Mutating a minibinder against a DUF559 domain-containing protein

The target is a DUF559 domain-containing protein, and the chain used here may be only one domain of it.

Target sequence: MDLELFLARRGGVARRSDILRAGFQRIQLDASVAAGRLYRPQRGVYAVFKADRDLLAAFRANGQLTCVSAARFYGLWVLHPPQALHLSCGNGVPKRGVIDHGACVHEATLAYPVAALADVLLHALRCLPELEALVMVQSATGAGQISVSFLRKKLIGNRNGRARAVLDLLIPRADSLLEVLAHTHFVRAGLKVRMHVDLPGVGEVDCLVEECLAVELDGSSHFEPKQIKKDHRRNKAGMLGGHLTLHYFYDDVVHQPKAMVEEIRALLHLWATGRFAPNHW

The starting design is a 68-residue minibinder: GLVRFRRLETTLRYGKGKKIILPFGYRLKDAPEMDKEFDDFVKGIVKALPKIKFKISREITDWEEEVN

The site lies near the target's C-terminus. It takes in a strand from Gly242 to Phe249, the preceding loop from Gly238 to Gly241, the helical residues Asp252, Glu263, Ala266, Leu267 and Leu270, and a loop from Phe276 to Pro278. The binder faces it with three strands and a helix. All structures and binding effects described here come from a computer model, and none is measured. Each variant is built on the running best and compared with it.

1. I20Q puts a polar amide in the binder's second strand, where Ile20 packs against the target's Leu267. Predicted binding is reduced, and the starting design remains the running best. The model cannot place the variant with confidence, so there are no new contacts to read. Glutamine is probably a poor partner for leucine, because burying an amide without hydrogen bonds costs energy.

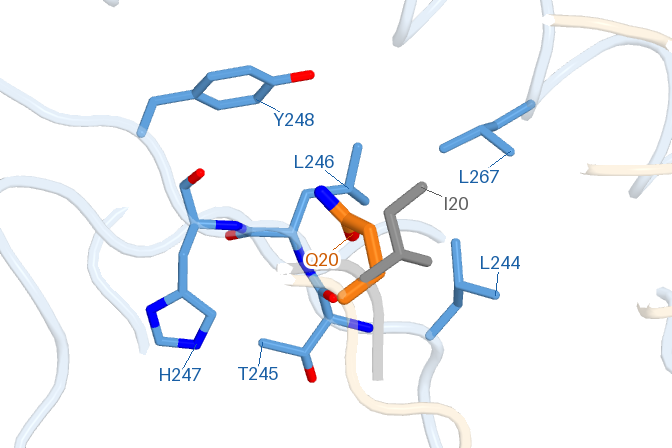
I20Q overlaid on the earlier pose near the target's Leu244 to Tyr248 and Leu267, with the old side chain gray, the new one orange and target residues blue. Here and below, any dashes link polar atoms that lie close in one sampled model; the text follows the consensus of the predictions, so the two can differ.

2. G25V adds a branched side chain farther along the same strand, where the binder's Gly25 only grazes the target's Met239. The variant scores about level with the running best and is not kept. The pose shifts, and Val25 forms backbone hydrogen bonds with the target's Leu240 and Gly241. These do not use the valine side chain, and they bring no net gain.

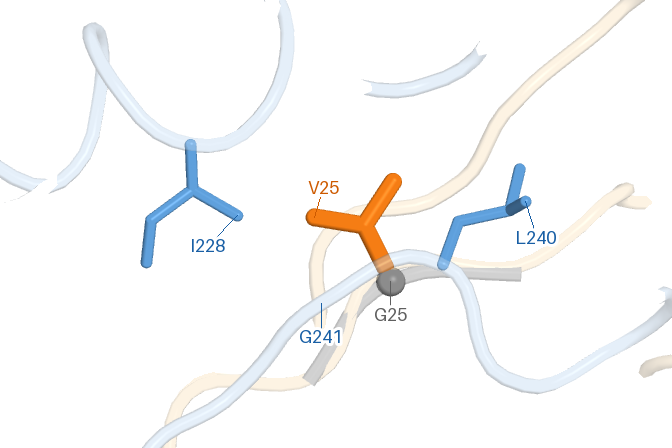
G25V with the target's Ile228, Leu240 and Gly241, the old binder overlaid on the new pose.

3. R6W replaces a charged residue in the binder's first strand with a large aromatic one. Arg6 makes only glancing contact with the target's Met239. The modelled interaction gets much weaker, and the mutation is dropped. No reliable pose emerges, and so light an original contact does not explain the size of the loss. Tryptophan may disturb the binder's own sheet.

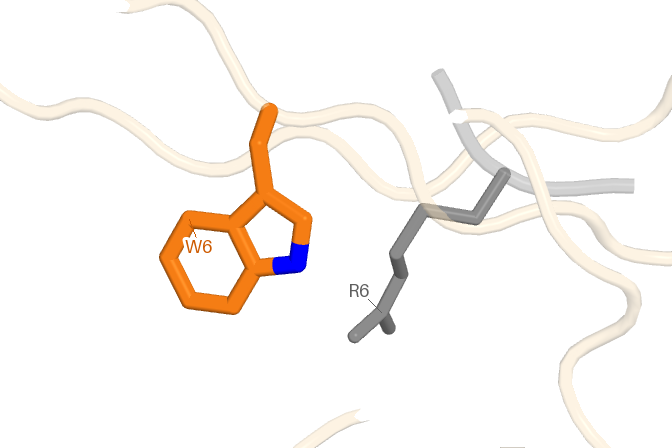
R6W overlaid on the earlier pose, with no target residue near enough to draw.

4. F24D trades a ring for a short acid in the binder's second strand, where Phe24 lies against the target's Trp271 and Phe276. Predicted binding is essentially unchanged, so the starting design stays. In a shifted pose, Asp24 touches the target's Met239, and the binder's Lys19 picks up the target's Phe223. The aromatic packing seems dispensable, perhaps because the new arrangement makes up for it.

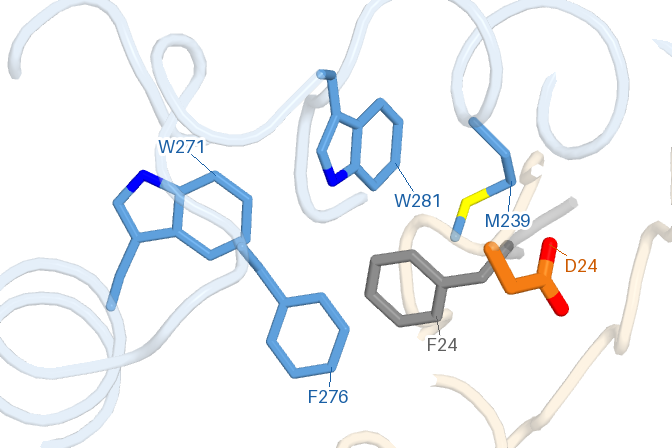
F24D with the target's Met239, Trp271, Phe276 and Trp281.

5. R7M removes the charge from the binder's Arg7, a first-strand residue that rests on the target's Met239. The variant ranks about the same and is set aside. The binder repositions, leaving Met7 just brushing the target's Trp281. Neither the charge nor the original contact appears essential.

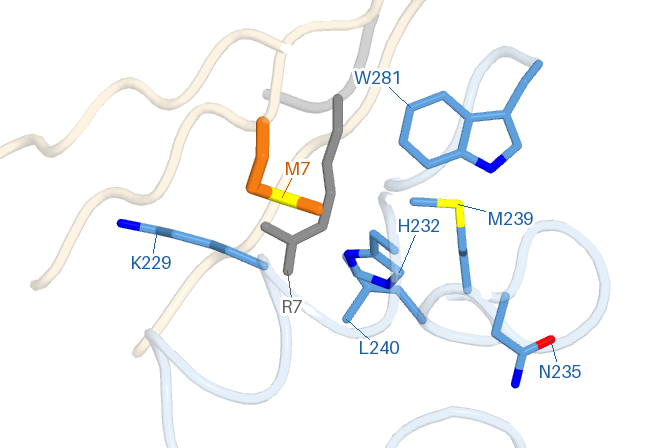
R7M among the target's Lys229, His232, Asn235, Met239, Leu240 and Trp281.

6. W63F shrinks a ring in the binder's third strand, where Trp63 packs against the target's Lys236. By the model, the variant is about as likely to bind as the running best, which stays in place. Phe63 makes only faint contact with the target's His232. The tryptophan's packing on lysine probably contributes little.

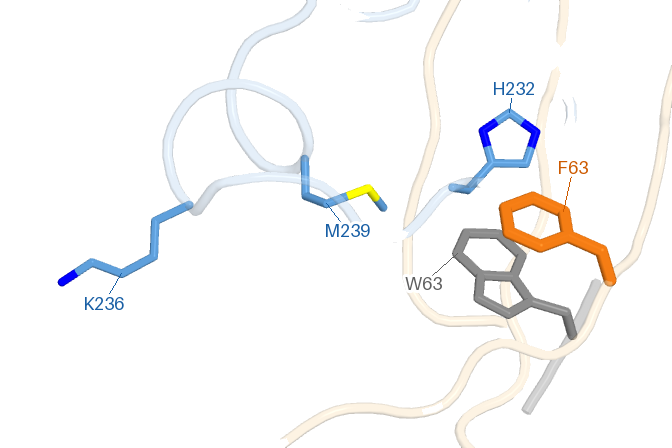
W63F near the target's His232, Lys236 and Met239.

7. P23T, F24D and D35E come together. The binder's Pro23 grazes the target's His243, Phe24 lies against the target's Trp271 and Phe276, and Asp35, in the binder's helix, has no stable target contact. Predicted binding is improved, and this variant becomes the running best with all three mutations. The pose shifts, and Thr23 makes a backbone hydrogen bond with His243. Asp24 packs on the target's Gly242 and Phe276, hydrogen-bonds to the Gly242 backbone and forms a salt bridge with the target's Arg275. Glu35 stays clear of the target. The binder's Leu22 and Glu65 gain the target's Phe276 and Lys236, respectively, while its Phe41 loses the target's Leu244. Proline has no backbone NH, so replacing it plausibly extends the strand pairing. F24D alone was neutral, but the other two mutations are not tested singly, so the gain belongs to the combination.

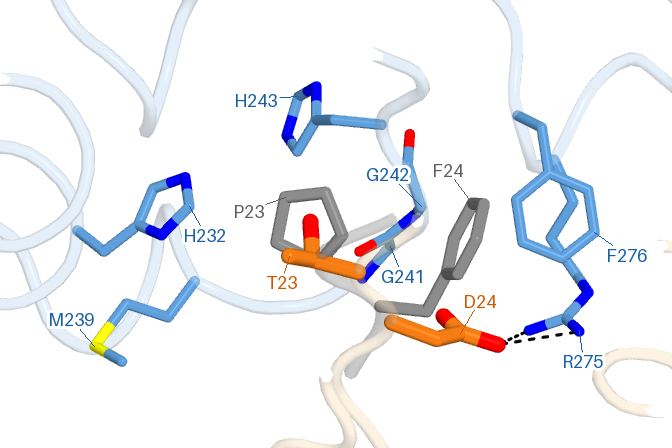
P23T and F24D with the target's Met239, Gly241 to His243, Arg275 and Phe276.

8. D24E, L49Q and E65Q alter three binder residues that meet the target. Asp24 engages Gly242, Arg275 and Phe276; Leu49, in a loop, packs on Glu263, Ala266 and Leu267; and Glu65 touches Lys236. The variant scores far below the running best and is discarded. Its placement is uncertain. A longer acid could misalign the bonds at position 24, and glutamine could spoil the nonpolar packing at 49, but the effects cannot be separated.

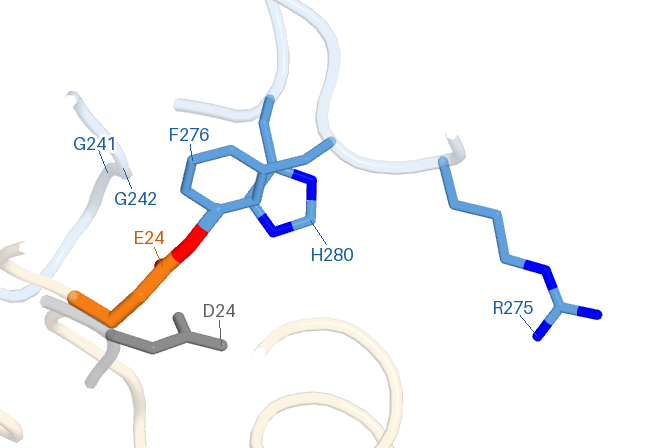
D24E with the target's Gly241, Gly242, Arg275, Phe276 and His280.

9. K18E reverses a charge in the binder's second strand. Lys18 packs on the target's Tyr248 and Asp252 and forms salt bridges with Asp252 and Glu263. Predicted binding is sharply reduced, so Lys18 is retained. The model finds no dependable pose. The likely reason is electrostatic: a glutamate between these acids would turn attraction into repulsion.

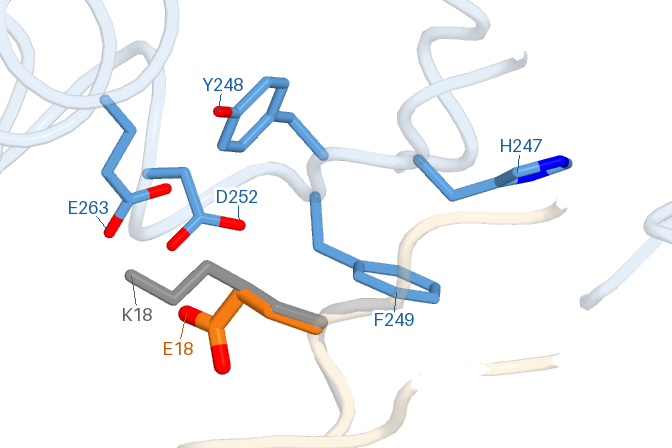
K18E overlaid on the earlier pose beside the target's His247 to Phe249, Asp252 and Glu263.

10. L22V shortens a second-strand binder residue that packs on the target's Leu244 and Phe276. The modelled interaction holds about steady, and the running best is unchanged. Val22 keeps Phe276 but no longer reaches Leu244, which the binder's Phe41 now touches. The binder's Leu49 also loses the target's Ala266. Valine suits a strand, and Phe41 may compensate for its shorter reach.

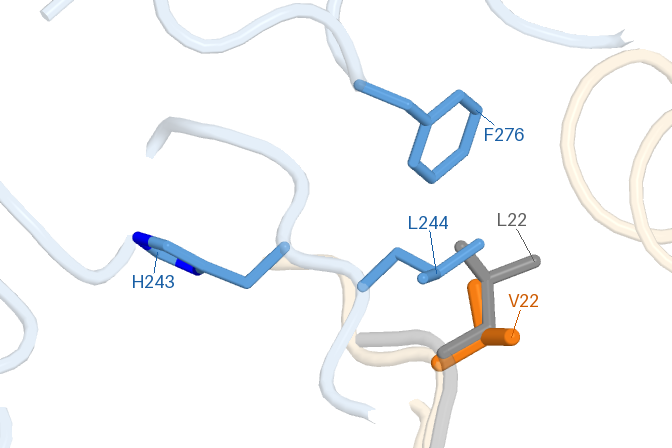
L22V with the target's His243, Leu244 and Phe276.

11. E9D shortens an acid in the binder's first strand, where Glu9 has no lasting contact with the target. The variant ranks lower and is not carried forward. Asp9 only skims the target's Ile228, which does not account for the drop. Aspartate's weaker preference for strands may play a part.

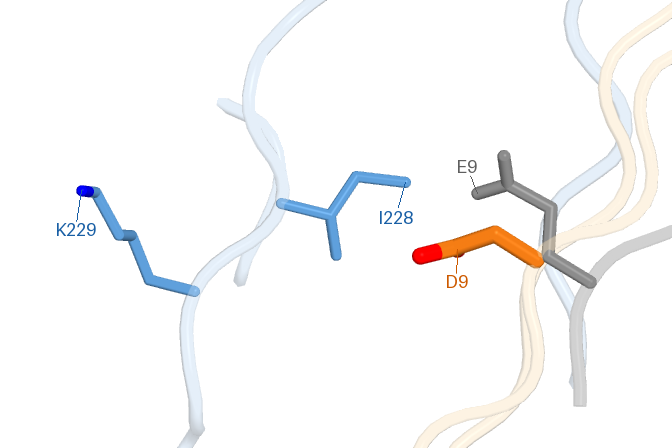
E9D near the target's Ile228 and Lys229.

12. M34F puts a ring on the binder's helix, where Met34 lightly touches the target's Arg275. Predicted binding shows no real change, and Met34 stays. Phe34 packs against Arg275, and the binder's Gly25 gains a backbone hydrogen bond to the same residue. Rings often sit well against arginine, but the added contacts bring no evident benefit here.

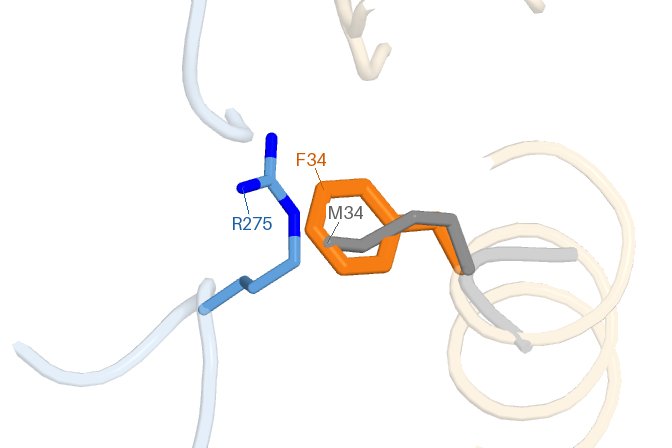
M34F beside the target's Arg275.

13. E9N, Y14I and L49F are combined. The binder's Glu9 has no stable target contact, its Tyr14 packs on and hydrogen-bonds to the target's Glu263, and its Leu49 lies against Glu263, Ala266 and Leu267. This variant is less likely to bind, by the model, and is dropped. Neither Asn9 nor Ile14 holds a target contact, and Phe49 keeps Glu263 and Ala266 but not Leu267. Other packing rearranges: the binder's Ile20 gains the target's Leu246 and Leu267, for example, while its Ile52 loses Glu263. Losing the tyrosine's hydrogen bond is a plausible cause, though no mutation is isolated.

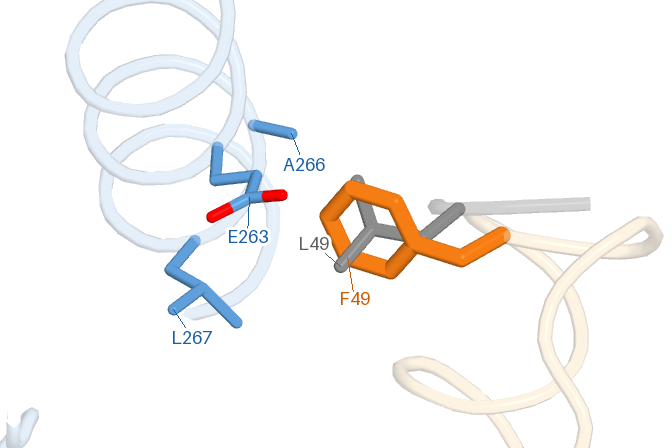
L49F with the target's Glu263, Ala266 and Leu267.

14. D24Y puts a ring in place of the binder's Asp24, which hydrogen-bonds to the target's Gly242, packs on Gly242 and Phe276, and pairs with Arg275. The variant scores above the running best and replaces it. Tyr24 gives up the hydrogen bond and salt bridge and lies against the target's Gly241, Gly242 and Phe276. The binder's Ile20 and Thr23 now pack on the target's Leu267 and His243, respectively. Glycines leave backbone exposed for a flat ring to cover, which may be worth more than the polar contacts. Since phenylalanine and aspartate were about equal in the starting design, the advantage may depend on this pose.

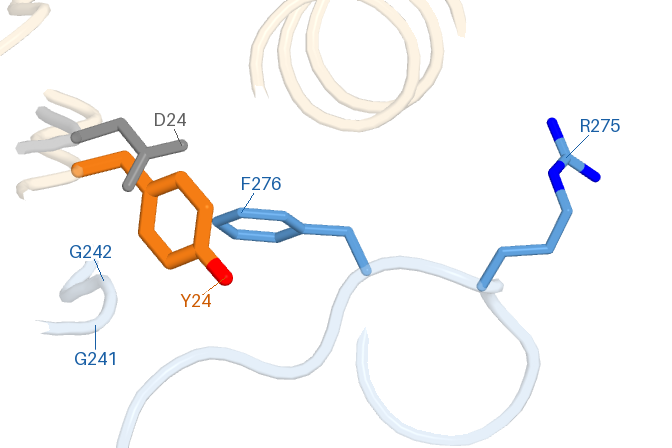
D24Y with the target's Gly241, Gly242, Arg275 and Phe276.

15. F38H places a smaller, more polar ring on the binder's helix, where Phe38 now only brushes the target's Phe276. The modelled interaction gets stronger, and this variant becomes the running best. His38 has no steady target contact. The binder's Thr23 moves its packing from the target's His243 to Met239, and its Trp63 gains the target's Gly238. Tyr24 loses Gly241 and Phe276, so those contacts appear optional. The benefit is probably indirect, and the contacts do not clearly explain it.

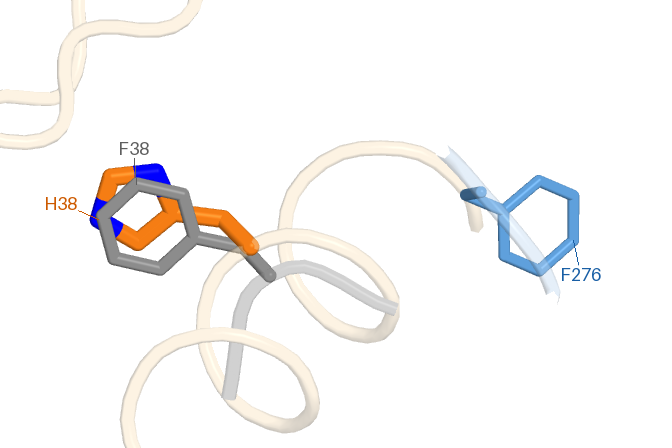
F38H near the target's Phe276.

16. Y14L, K19E and T23V change the binder's first two strands. Tyr14 hydrogen-bonds to the target's Glu263, Lys19 packs on and shares backbone hydrogen bonding with His247, and Thr23 packs on Met239 while its backbone pairs with His243. The variant ranks far lower, and none of its mutations is kept. The model gives no trustworthy pose. Leucine cannot replace the tyrosine's hydroxyl, and Glu19 adds negative charge near an acidic part of the target. Either could contribute, as could Val23.

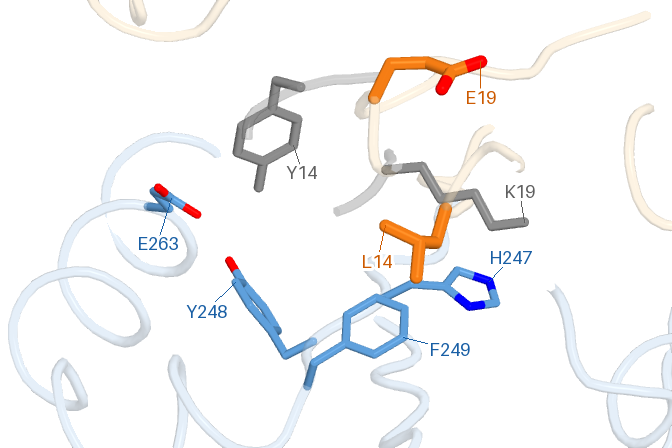
Y14L and K19E overlaid on the earlier pose near the target's His247 to Phe249 and Glu263.

The best design overall is variant 15, which differs from the start by P23T, F24Y, D35E and F38H. It ranks far above the starting design in predicted binding, and its interface is modelled with confidence.

Final sequence: GLVRFRRLETTLRYGKGKKIILTYGYRLKDAPEMEKEHDDFVKGIVKALPKIKFKISREITDWEEEVN

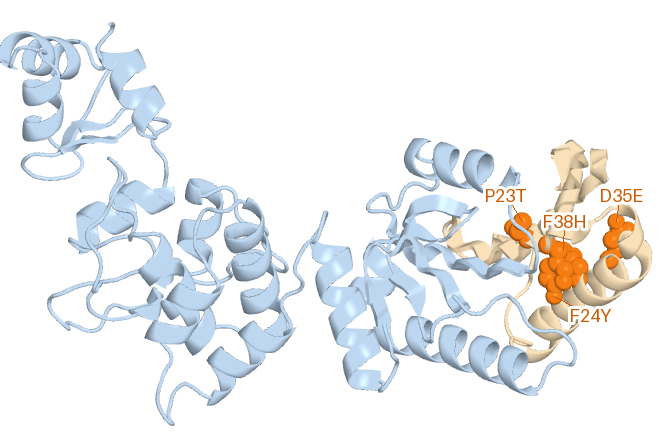
The final complex, with the target pale blue, the binder pale orange and side chains that differ from the start as orange spheres.

The predictions favor a binder that lays a strand alongside the target's own. Binder residues 19, 21, 23 and 25 pair through their backbones with the target's His247, Thr245, His243 and Gly241. Threonine at 23 appears to suit this better than proline, although that change was made only in combination. At 24, tyrosine over the target's Gly242 is preferred to aspartate.

The target's acidic Asp252 and Glu263 favor a positive side chain at binder position 18, and probably a hydrogen-bond donor such as tyrosine at 14. Its Leu244, Leu267 and Leu270 are covered by the binder's nonpolar Ile20, Leu22, Phe41 and Ile45, with Leu49 nearby, and valine is tolerated at 22. Histidine is favored over phenylalanine at 38 without steadily touching the target, while the mutations tried at 7, 25, 34 and 63 make little difference.

The predictions argue most strongly against an acid at 18 and tryptophan at 6, and also against glutamine at 20 and aspartate at 9. Positions 6 and 9 show that residues with little or no target contact can still affect predicted binding.